# Remodelling an antibody interface against ribosomal protein bS20

The target was bS20, a bacterial protein of the small ribosomal subunit that binds ribosomal RNA. Its site was a largely helical surface rich in lysine and arginine, interspersed with hydrophobic side chains.

Target sequence: MRNRMNKSKMKTVIHKLDEAVAAGSSDEAKEALRKAISVVAKTASKGTIHKKNASRKISRLTKRVNAMTAAA

Starting antibody Fv: VH: QVKLVQSGAEVKKPGASVKVSCKASGYNITYYFMAWVRQAPGQGLEWIGEIYPRNGETNYAQKFQGRATMTADTSTSTVYMELSSLRSEDTAVYYCARDRLIRRLMDVWGQGTTVTVSS VL: DIQMTQSPSSLSASVGDRVTITCQASQDIDDELNWYQQKPGKAPKLLIYYADTLESGVPSRFSGSGSGTDYTFTISSLQPEDIATYYCQQSESDSLTFGGGTKVEIK

Computed backbone of the complex, before any changes:
Amino acid sequence: MRNRMNKSKMKTVIHKLDEAVAAGSSDEAKEALRKAISVVAKTASKGTIHKKNASRKISRLTKRVNAMTAAA
Amino acid sequence: QVKLVQSGAEVKKPGASVKVSCKASGYNITYYFMAWVRQAPGQGLEWIGEIYPRNGETNYAQKFQGRATMTADTSTSTVYMELSSLRSEDTAVYYCARDRLIRRLMDVWGQGTTVTVSS
Amino acid sequence: DIQMTQSPSSLSASVGDRVTITCQASQDIDDELNWYQQKPGKAPKLLIYYADTLESGVPSRFSGSGSGTDYTFTISSLQPEDIATYYCQQSESDSLTFGGGTKVEIK
């Protein structure tokens, strides 16, 4: 199912971001953030998830990376 | 090791306020939201709200808007939840829990603080 | 707020039995559904997130499935240590809500 594939891509990019943050790698976390934002925004534009849900995810992803990189 | 340690049990009269603390160790509290969840005796879990300690941003469940106040002191790695105008139905165990930011799930929980409201 | 209707409220089963718990959301929650285990006197423990993903360290006998408004939690072979109350929780909206819980006991 197309929606299941789109959600699976989103889960993968969010997982990679979690790994980069856990590893403490600022460069990897910033790159993972860029990819995650792109995938989440595309998933919402396809109607797979609600637009407000996507906005919350993007905001929270950004908060996570900003807090980590500010501490560096 | 990530750990959340809460303040001790409280006994209050109707109309009073209670302030519960939650001290975090093993991680930087500015990286995550902190959620508060309560459980009345024999009942299920009820989300009260959350705070983002980095900037003090809060989000409360509608039921608690105006009664719950969450604050954070990042210098002591401690988050607080105050509930005002207590009623007997506020008798519950109150938990703090780390919100794993992106997925909004609570992956680390405090031990709970029993608040008893009785006349 | 999104209501989460969890069924059954309690069940009793034998060791080795397959146990199934359901949650129904009042609206589509986009797989934003987590499952928690709570043993008596203890804080809840996260088992499954995003409907079907096991948290690290959680035994593989636990699984989740579903989409839209209907979600299922399964214990493939019930063990004595699985005595607990299980809760679903949605995270699609700004306010998080839990199901009413399912108390699981061993016969």
């Amino acid at each position: 199912m197309r929606n299941r594939m789109n959600k699976s891509k989103m889960k993968t990019v969010i997982h990679k971001l979690d790994e980069a943050v856990a590893a403490g790698s600022s460069d990897e976390a910033k790159e993972a953030l860029r990819k995650a934002i792109s995938v989440v925004a595309k998933t919402a534009s396809k109607g797979t998830i609600h637009k407000k849900n996507a906005s919350r995810k993007i905001s929270r992803l950004t908060k996570r990376v900003n807090a980590m990189t500010a501490a560096a | 090791q990530v750990k959340l340690v809460q303040s001790g049990a409280e006994v209050k009269k109707p109309g009073a306020s209670v302030k519960v603390s939650c001290k975090a160790s093993g991680y930087n509290i500015t990286y995550y939201f902190m959620a508060w969840v309560r459980q009345a005796p024999g009942q299920g879990l009820e989300w009260i709200g959350e705070i983002y300690p980095r900037n003090g941003e809060t989000n409360y469940a509608q039921k608690f808007q105006g009664r719950a106040t969450m604050t954070a002191d990042t210098s002591t790695s401690t988050v607080y939840m105050e509930l005002s105008s207590l009623r007997s139905e506020d008798t519950a165990v109150y938990y703090c829990a780390r919100d794993r930011l992106i997925r909004r799930l609570m992956d680390v929980w405090g031990q709970g603080t029993t608040v008893t409201v009785s006349s | 707020d999104i209501q989460m209707t969890q069924s059954p409220s309690s069940l009793s089963a034998s060791v080795g039995d397959r146990v199934t718990i359901t949650c129904q959301a009042s609206q589509d929650i986009d797989d934003e559904l987590n499952w928690y285990q709570q043993k008596p006197g203890k804080a809840p423990k996260l088992l499954i997130y995003y409907a079907d993903t096991l948290e690290s360290g959680v035994p593989s006998r636990f699984s989740g499935s579903g989409s839209g408004t209907d979600y299922t939690f399964t214990i493939s072979s019930l063990q004595p240590e699985d005595i607990a109350t299980y809760y679903c929780q949605q995270s699609e909206s700004d306010s998080l809500t839990f199901g009413g819980g399912t108390k699981v006991e061993i016969k």

All structures and reported effects came from computational prediction, not measurement. Numbering is sequential along each chain. Binder residues are marked VH or VL; unmarked residues belong to the target. Each round altered the incumbent, the best design so far, and was compared with it.

## Round 1

Replacing VH Tyr52 with aspartate (Tyr52Asp) greatly reduced predicted binding. This CDR-H2 tyrosine had rested against Lys63 and hydrogen-bonded to its backbone, roles that a short carboxylate probably could not fill. The variant could not be placed reliably on the target.

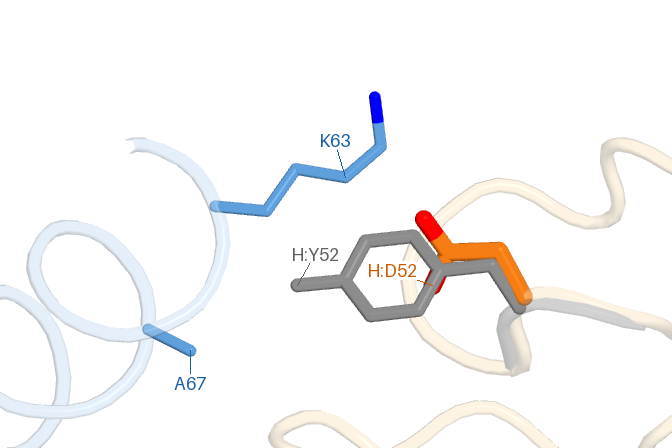
VH Tyr52Asp overlaid on the earlier pose near Lys63 and Ala67, with the old side chain gray, the new one orange and target residues blue. In every panel, a dashed line is a polar contact in that particular model; some don't hold up in repeat predictions, and the text doesn't count them.

## Round 2

VH Arg104Asp, in CDR-H3, gave a poorer predicted binder. The arginine had lain against Arg60, with Arg56 also nearby. Reversing its charge might have relieved repulsion, but the modelled complex became uncertain, leaving the loss unexplained.

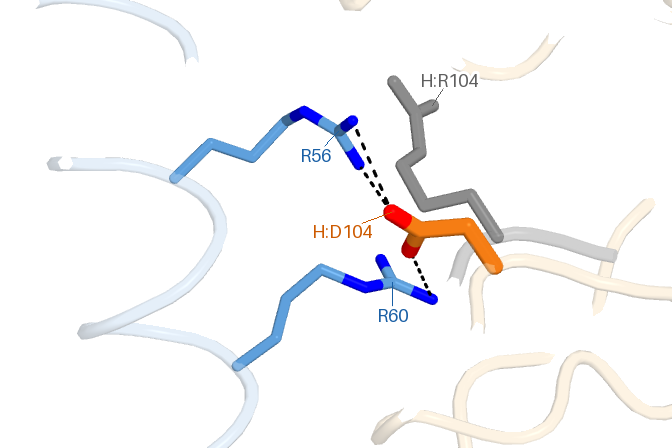
VH Arg104Asp with Arg56 and Arg60.

## Round 3

With VL Asp52Pro and VL Glu92Thr, the Fv was predicted to bind worse. Proline removed the CDR-L2 salt bridge to Lys11. In CDR-L3, threonine kept the backbone hydrogen bond to Arg56 but lost the bond to His50. The VL Asp30–His50 side-chain bond and VL Tyr50–Lys11 packing also disappeared. Either replacement could have been responsible.

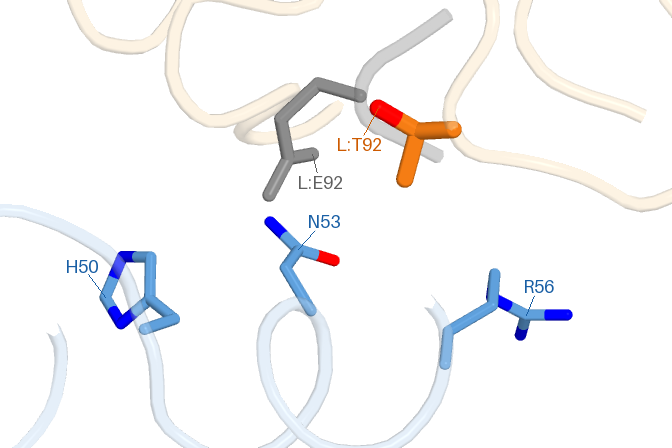
VL Glu92Thr with His50, Asn53 and Arg56.

## Round 4

Combining VH Leu101Trp with VL Asp31Met reduced predicted binding. The CDR-H3 leucine had fitted against Arg60, Lys63 and Arg64; the bulkier tryptophan met Val21 instead, in a shifted pose. In CDR-L1, uncharged methionine gave up the salt bridge to Lys7. Both bulk and lost charge may have mattered.

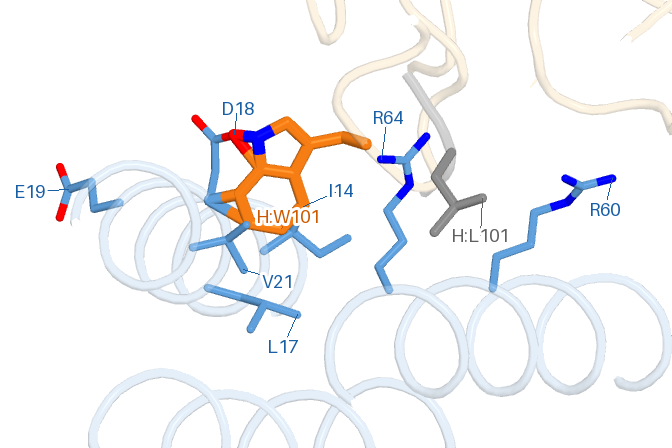
VH Leu101Trp with surrounding residues, including Val21, Arg60 and Arg64.

## Round 5

VH Tyr31His left predicted binding essentially unchanged. The CDR-H1 tyrosine had covered Ala67, Met68 and Ala71, whereas histidine reached only Ala67. The extra coverage apparently contributed little, and the incumbent stayed.

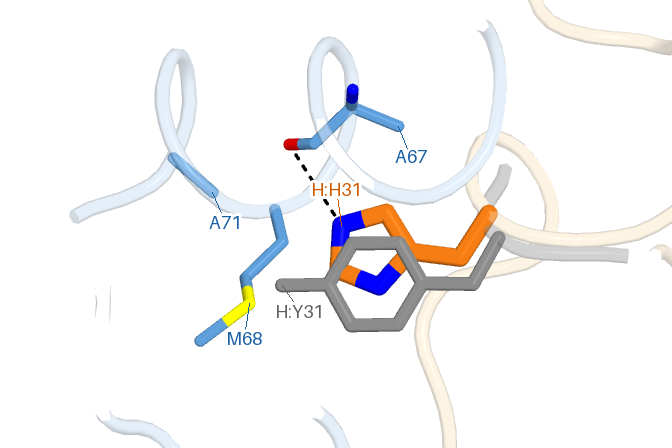
VH Tyr31His with Ala67, Met68 and Ala71.

## Round 6

VL Asp52Asn together with VL Glu92Ser made a poorer predicted binder. Asparagine, similar to aspartate in shape but neutral, merely grazed Lys11. Serine preserved the backbone bond to Arg56 but not the bond to His50. As in round 3, the two losses could not be separated.

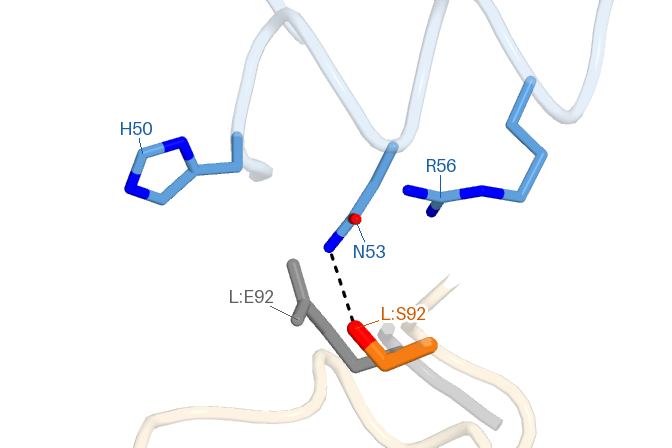
VL Glu92Ser with His50, Asn53 and Arg56.

## Round 7

Predicted binding was reduced by VL Asp52Ile alone. Isoleucine could not form the salt bridge to Lys11, and no dependable pose emerged. Together with the proline and asparagine variants, this suggested that the negative charge mattered here.

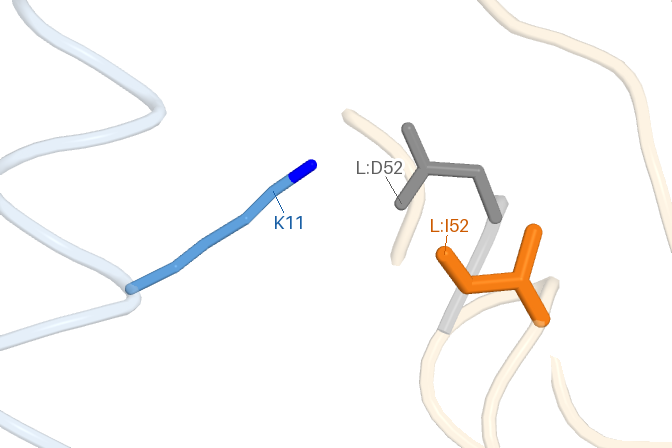
VL Asp52Ile with Lys11.

## Round 8

VH Arg100Thr improved predicted binding and became the incumbent. Neither residue at this CDR-H3 position touched the target consistently, so the effect seemed indirect. VH Ile102 left Ile14 and gained Asp18 and Arg64, while VH Phe33 and VH Asp99 lost contact with Arg60. Removing a positive charge facing a basic protein may have helped, as may a change in loop shape.

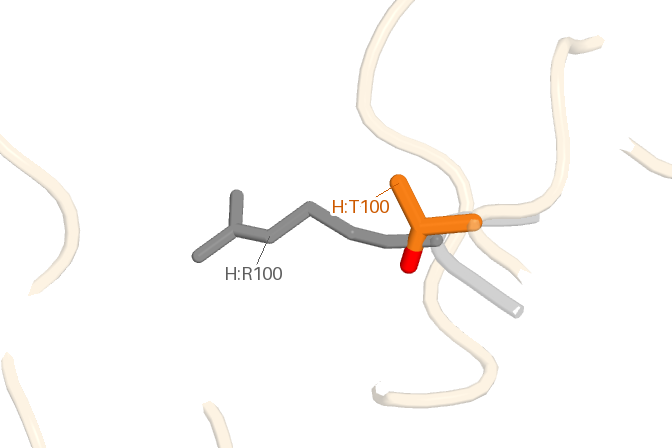
VH Arg100Thr, with no target residue close enough to be drawn.

## Round 9

The CDR-H1 pair VH Tyr32Phe and VH Phe33Leu produced a better predicted binder, and both were carried forward. In the incumbent, neither position had a steady contact any longer. Now the pose shifted: VH Phe32 settled against Ala22, and VH Leu33 brushed Arg64. VH Tyr31 moved from Arg64, Ala67 and Met68 to Ala22, Ala23 and Gly24. These small nonpolar residues plausibly suited aromatic rings, although neither replacement could be credited alone.

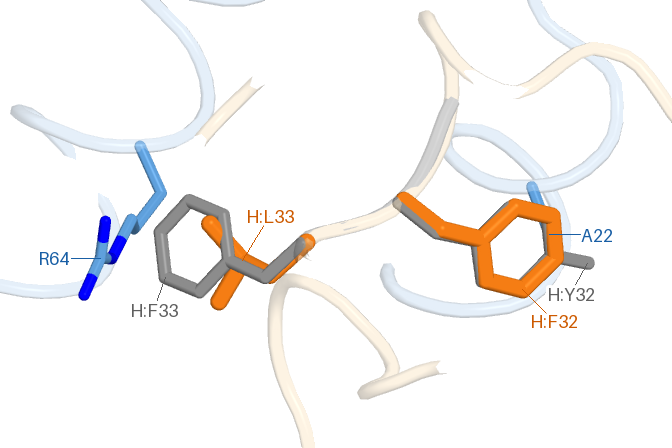
VH Tyr32Phe and Phe33Leu with Ala22 and Arg64, the old binder overlaid on the new pose.

## Round 10

VH Arg103Leu with VL Glu92Tyr was predicted to bind better and became the incumbent. The CDR-H3 arginine had hydrogen-bonded to His15 and formed a salt bridge with Asp18. Leucine lay against both, reached Ile14 and made a backbone hydrogen bond to Asp18.

VL Tyr92 gave up the glutamate's salt bridges to Arg56 and Arg60, but lay along Arg56 and bonded to both through backbone. CDR-L1 also gained contacts with Asn53 and Lys11. Closer packing may have outweighed the lost ion pairs, though the replacements were not tested separately.

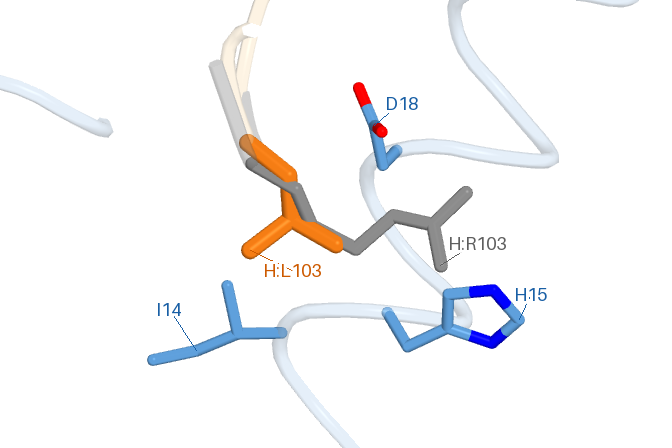
VH Arg103Leu with Ile14, His15 and Asp18.

## Round 11

VL Tyr92Lys reduced predicted binding. Lysine retained the backbone bond to Arg60 but lost both the bond and the packing with Arg56. Hydrogen bonds from VH Ile102 to Arg64 and VL Asp28 to Asn53 also vanished. A positive charge probably made a poor substitute for a ring beside these arginines.

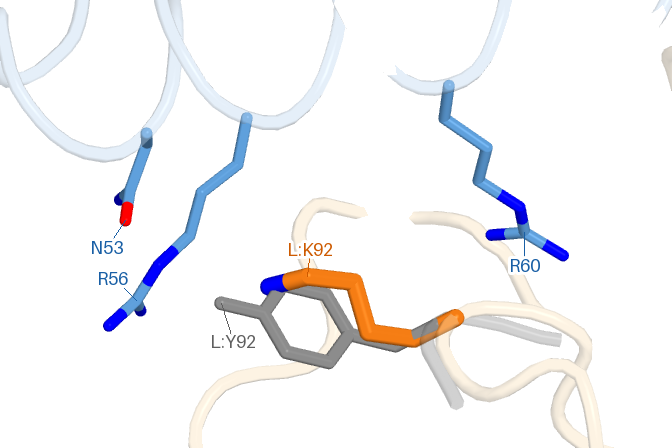
VL Tyr92Lys with Asn53, Arg56 and Arg60.

## Round 12

The variant carrying VH Leu103Ile and VL Ser91Glu was predicted to bind worse. Isoleucine still touched Ile14, His15 and Asp18, but the backbone bond to Asp18 was gone, perhaps because branching near the main chain constrained the loop. The CDR-L3 glutamate kept serine's backbone bond to Arg60 without adding a salt bridge. VH Arg104 also approached the like-charged Arg60, so no single cause stood out.

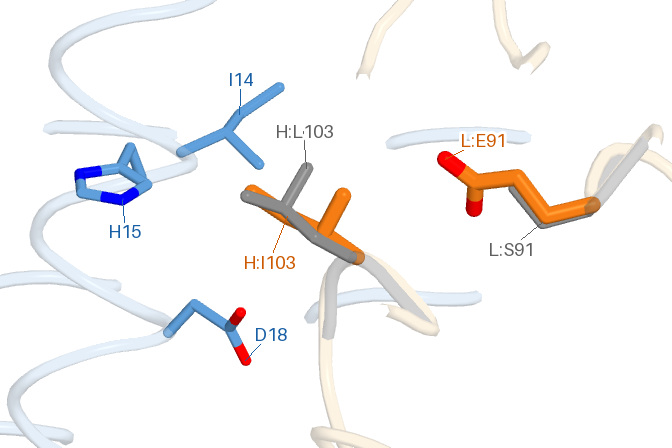
VH Leu103Ile and VL Ser91Glu, with Ile14, His15 and Asp18 drawn.

## Round 13

VH Tyr52Asn plus VL Glu32Asp gave a far poorer predicted binder. The tyrosine had by then come to rest on Ala67, which asparagine scarcely reached. In CDR-L1, aspartate kept glutamate's charge but lost its salt bridges to Arg56 and Lys57. Both replacements shortened a side chain, suggesting that reach mattered at one or both positions.

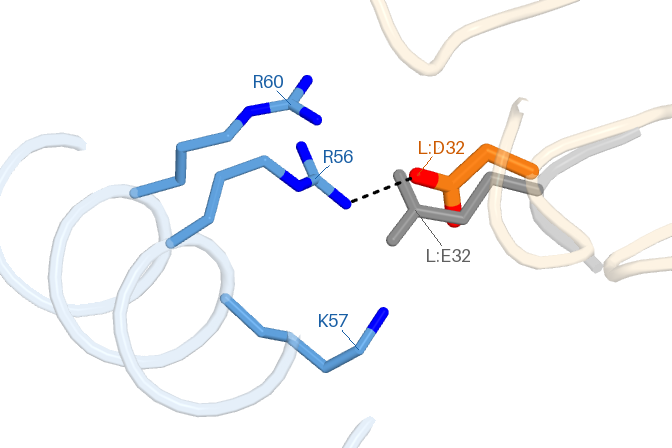
VL Glu32Asp with Arg56, Lys57 and Arg60.

## Round 14

Predicted binding was sharply reduced by VH Tyr31Asp with VH Thr100Asp. The tyrosine had covered Ala22 to Gly24, and the threonine had come to hydrogen-bond with Asp18. No trustworthy pose was obtained, but carboxylates would plausibly suit neither a nonpolar patch nor an acidic neighbour.

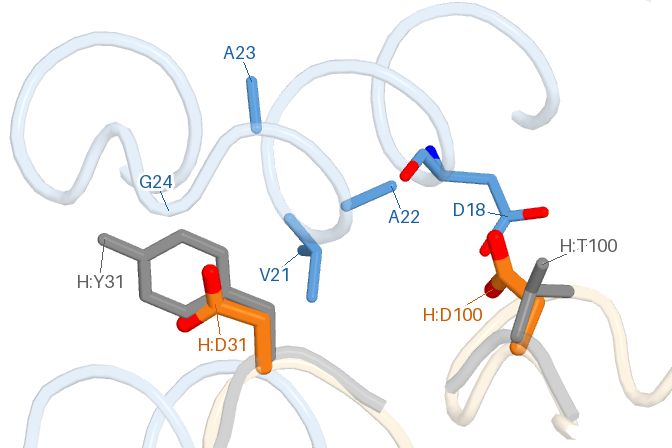
VH Tyr31Asp and Thr100Asp overlaid on the earlier pose, with Asp18, Val21, Ala22, Ala23 and Gly24.

## Round 15

With VH Leu101Ile and VL Tyr92Asp, the Fv was predicted to bind much worse. Isoleucine retained leucine's contacts with Val21 and Arg64. Aspartate formed salt bridges to Arg56 and Arg60 but lost the packing and backbone bond with Arg56, while VH Leu103 came away from Ile14 and His15. The new ion pairs apparently did not compensate, although either replacement could have disturbed the fit.

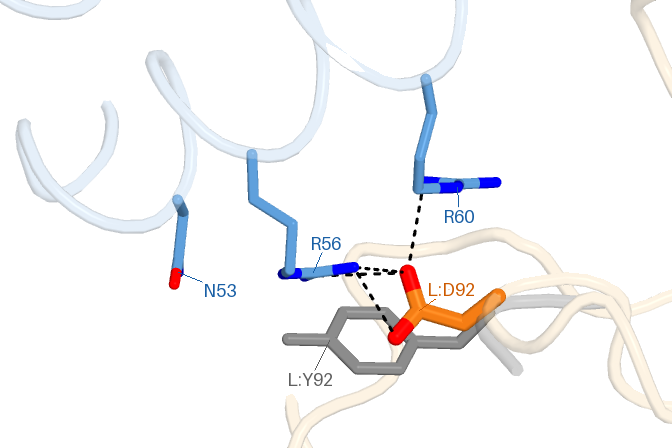
VL Tyr92Asp with Asn53, Arg56 and Arg60.

## The resulting design

The best design was that of round 10, a far better predicted binder than the start, with a confidently modelled interface. It carried VH Tyr32Phe, Phe33Leu, Arg100Thr and Arg103Leu, together with VL Glu92Tyr.

Final sequence: VH: QVKLVQSGAEVKKPGASVKVSCKASGYNITYFLMAWVRQAPGQGLEWIGEIYPRNGETNYAQKFQGRATMTADTSTSTVYMELSSLRSEDTAVYYCARDTLILRLMDVWGQGTTVTVSS VL: DIQMTQSPSSLSASVGDRVTITCQASQDIDDELNWYQQKPGKAPKLLIYYADTLESGVPSRFSGSGSGTDYTFTISSLQPEDIATYYCQQSYSDSLTFGGGTKVEIK

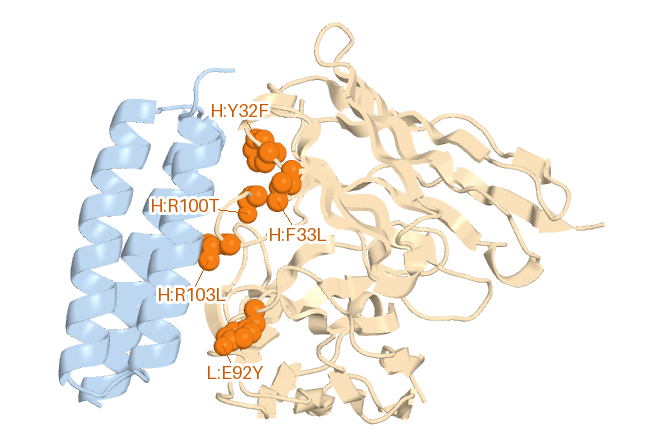
The final complex, with the target pale blue, the binder pale orange and side chains differing from the start as orange spheres.

## What the target asked of a binder

The predictions favored a hydrophobic CDR-H3 tip, with VH Leu101, Ile102 and Leu103 covering Ile14, Leu17, Val21 and Arg64, and small, neutral VH Thr100 beside Asp18. Aromatic rings flanked it: VH Tyr31 and Phe32 near Ala22, VH Tyr52 on Ala67, and VL Tyr92 along Arg56.

The favored acidic residues lay in VL. VL Asp31 paired with Lys7 and Lys11, VL Asp52 with Lys11, VL Asp30 with Lys57, VL Glu32 with Arg56 and Lys57, and VL Asp94 with Arg60 and Arg64. Among these, only VL Asp52 was tested alone.

Single replacements argued against arginine at VH 100, aspartate at VH 52 or VH 104, lysine at VL 92 and isoleucine at VL 52. Paired replacements cautioned, less firmly, against shortening VL Glu32 or altering the bulk or branching of the CDR-H3 leucines. Although the target was strongly basic, the predictions favored acids only where they could reach a basic partner without sacrificing packing.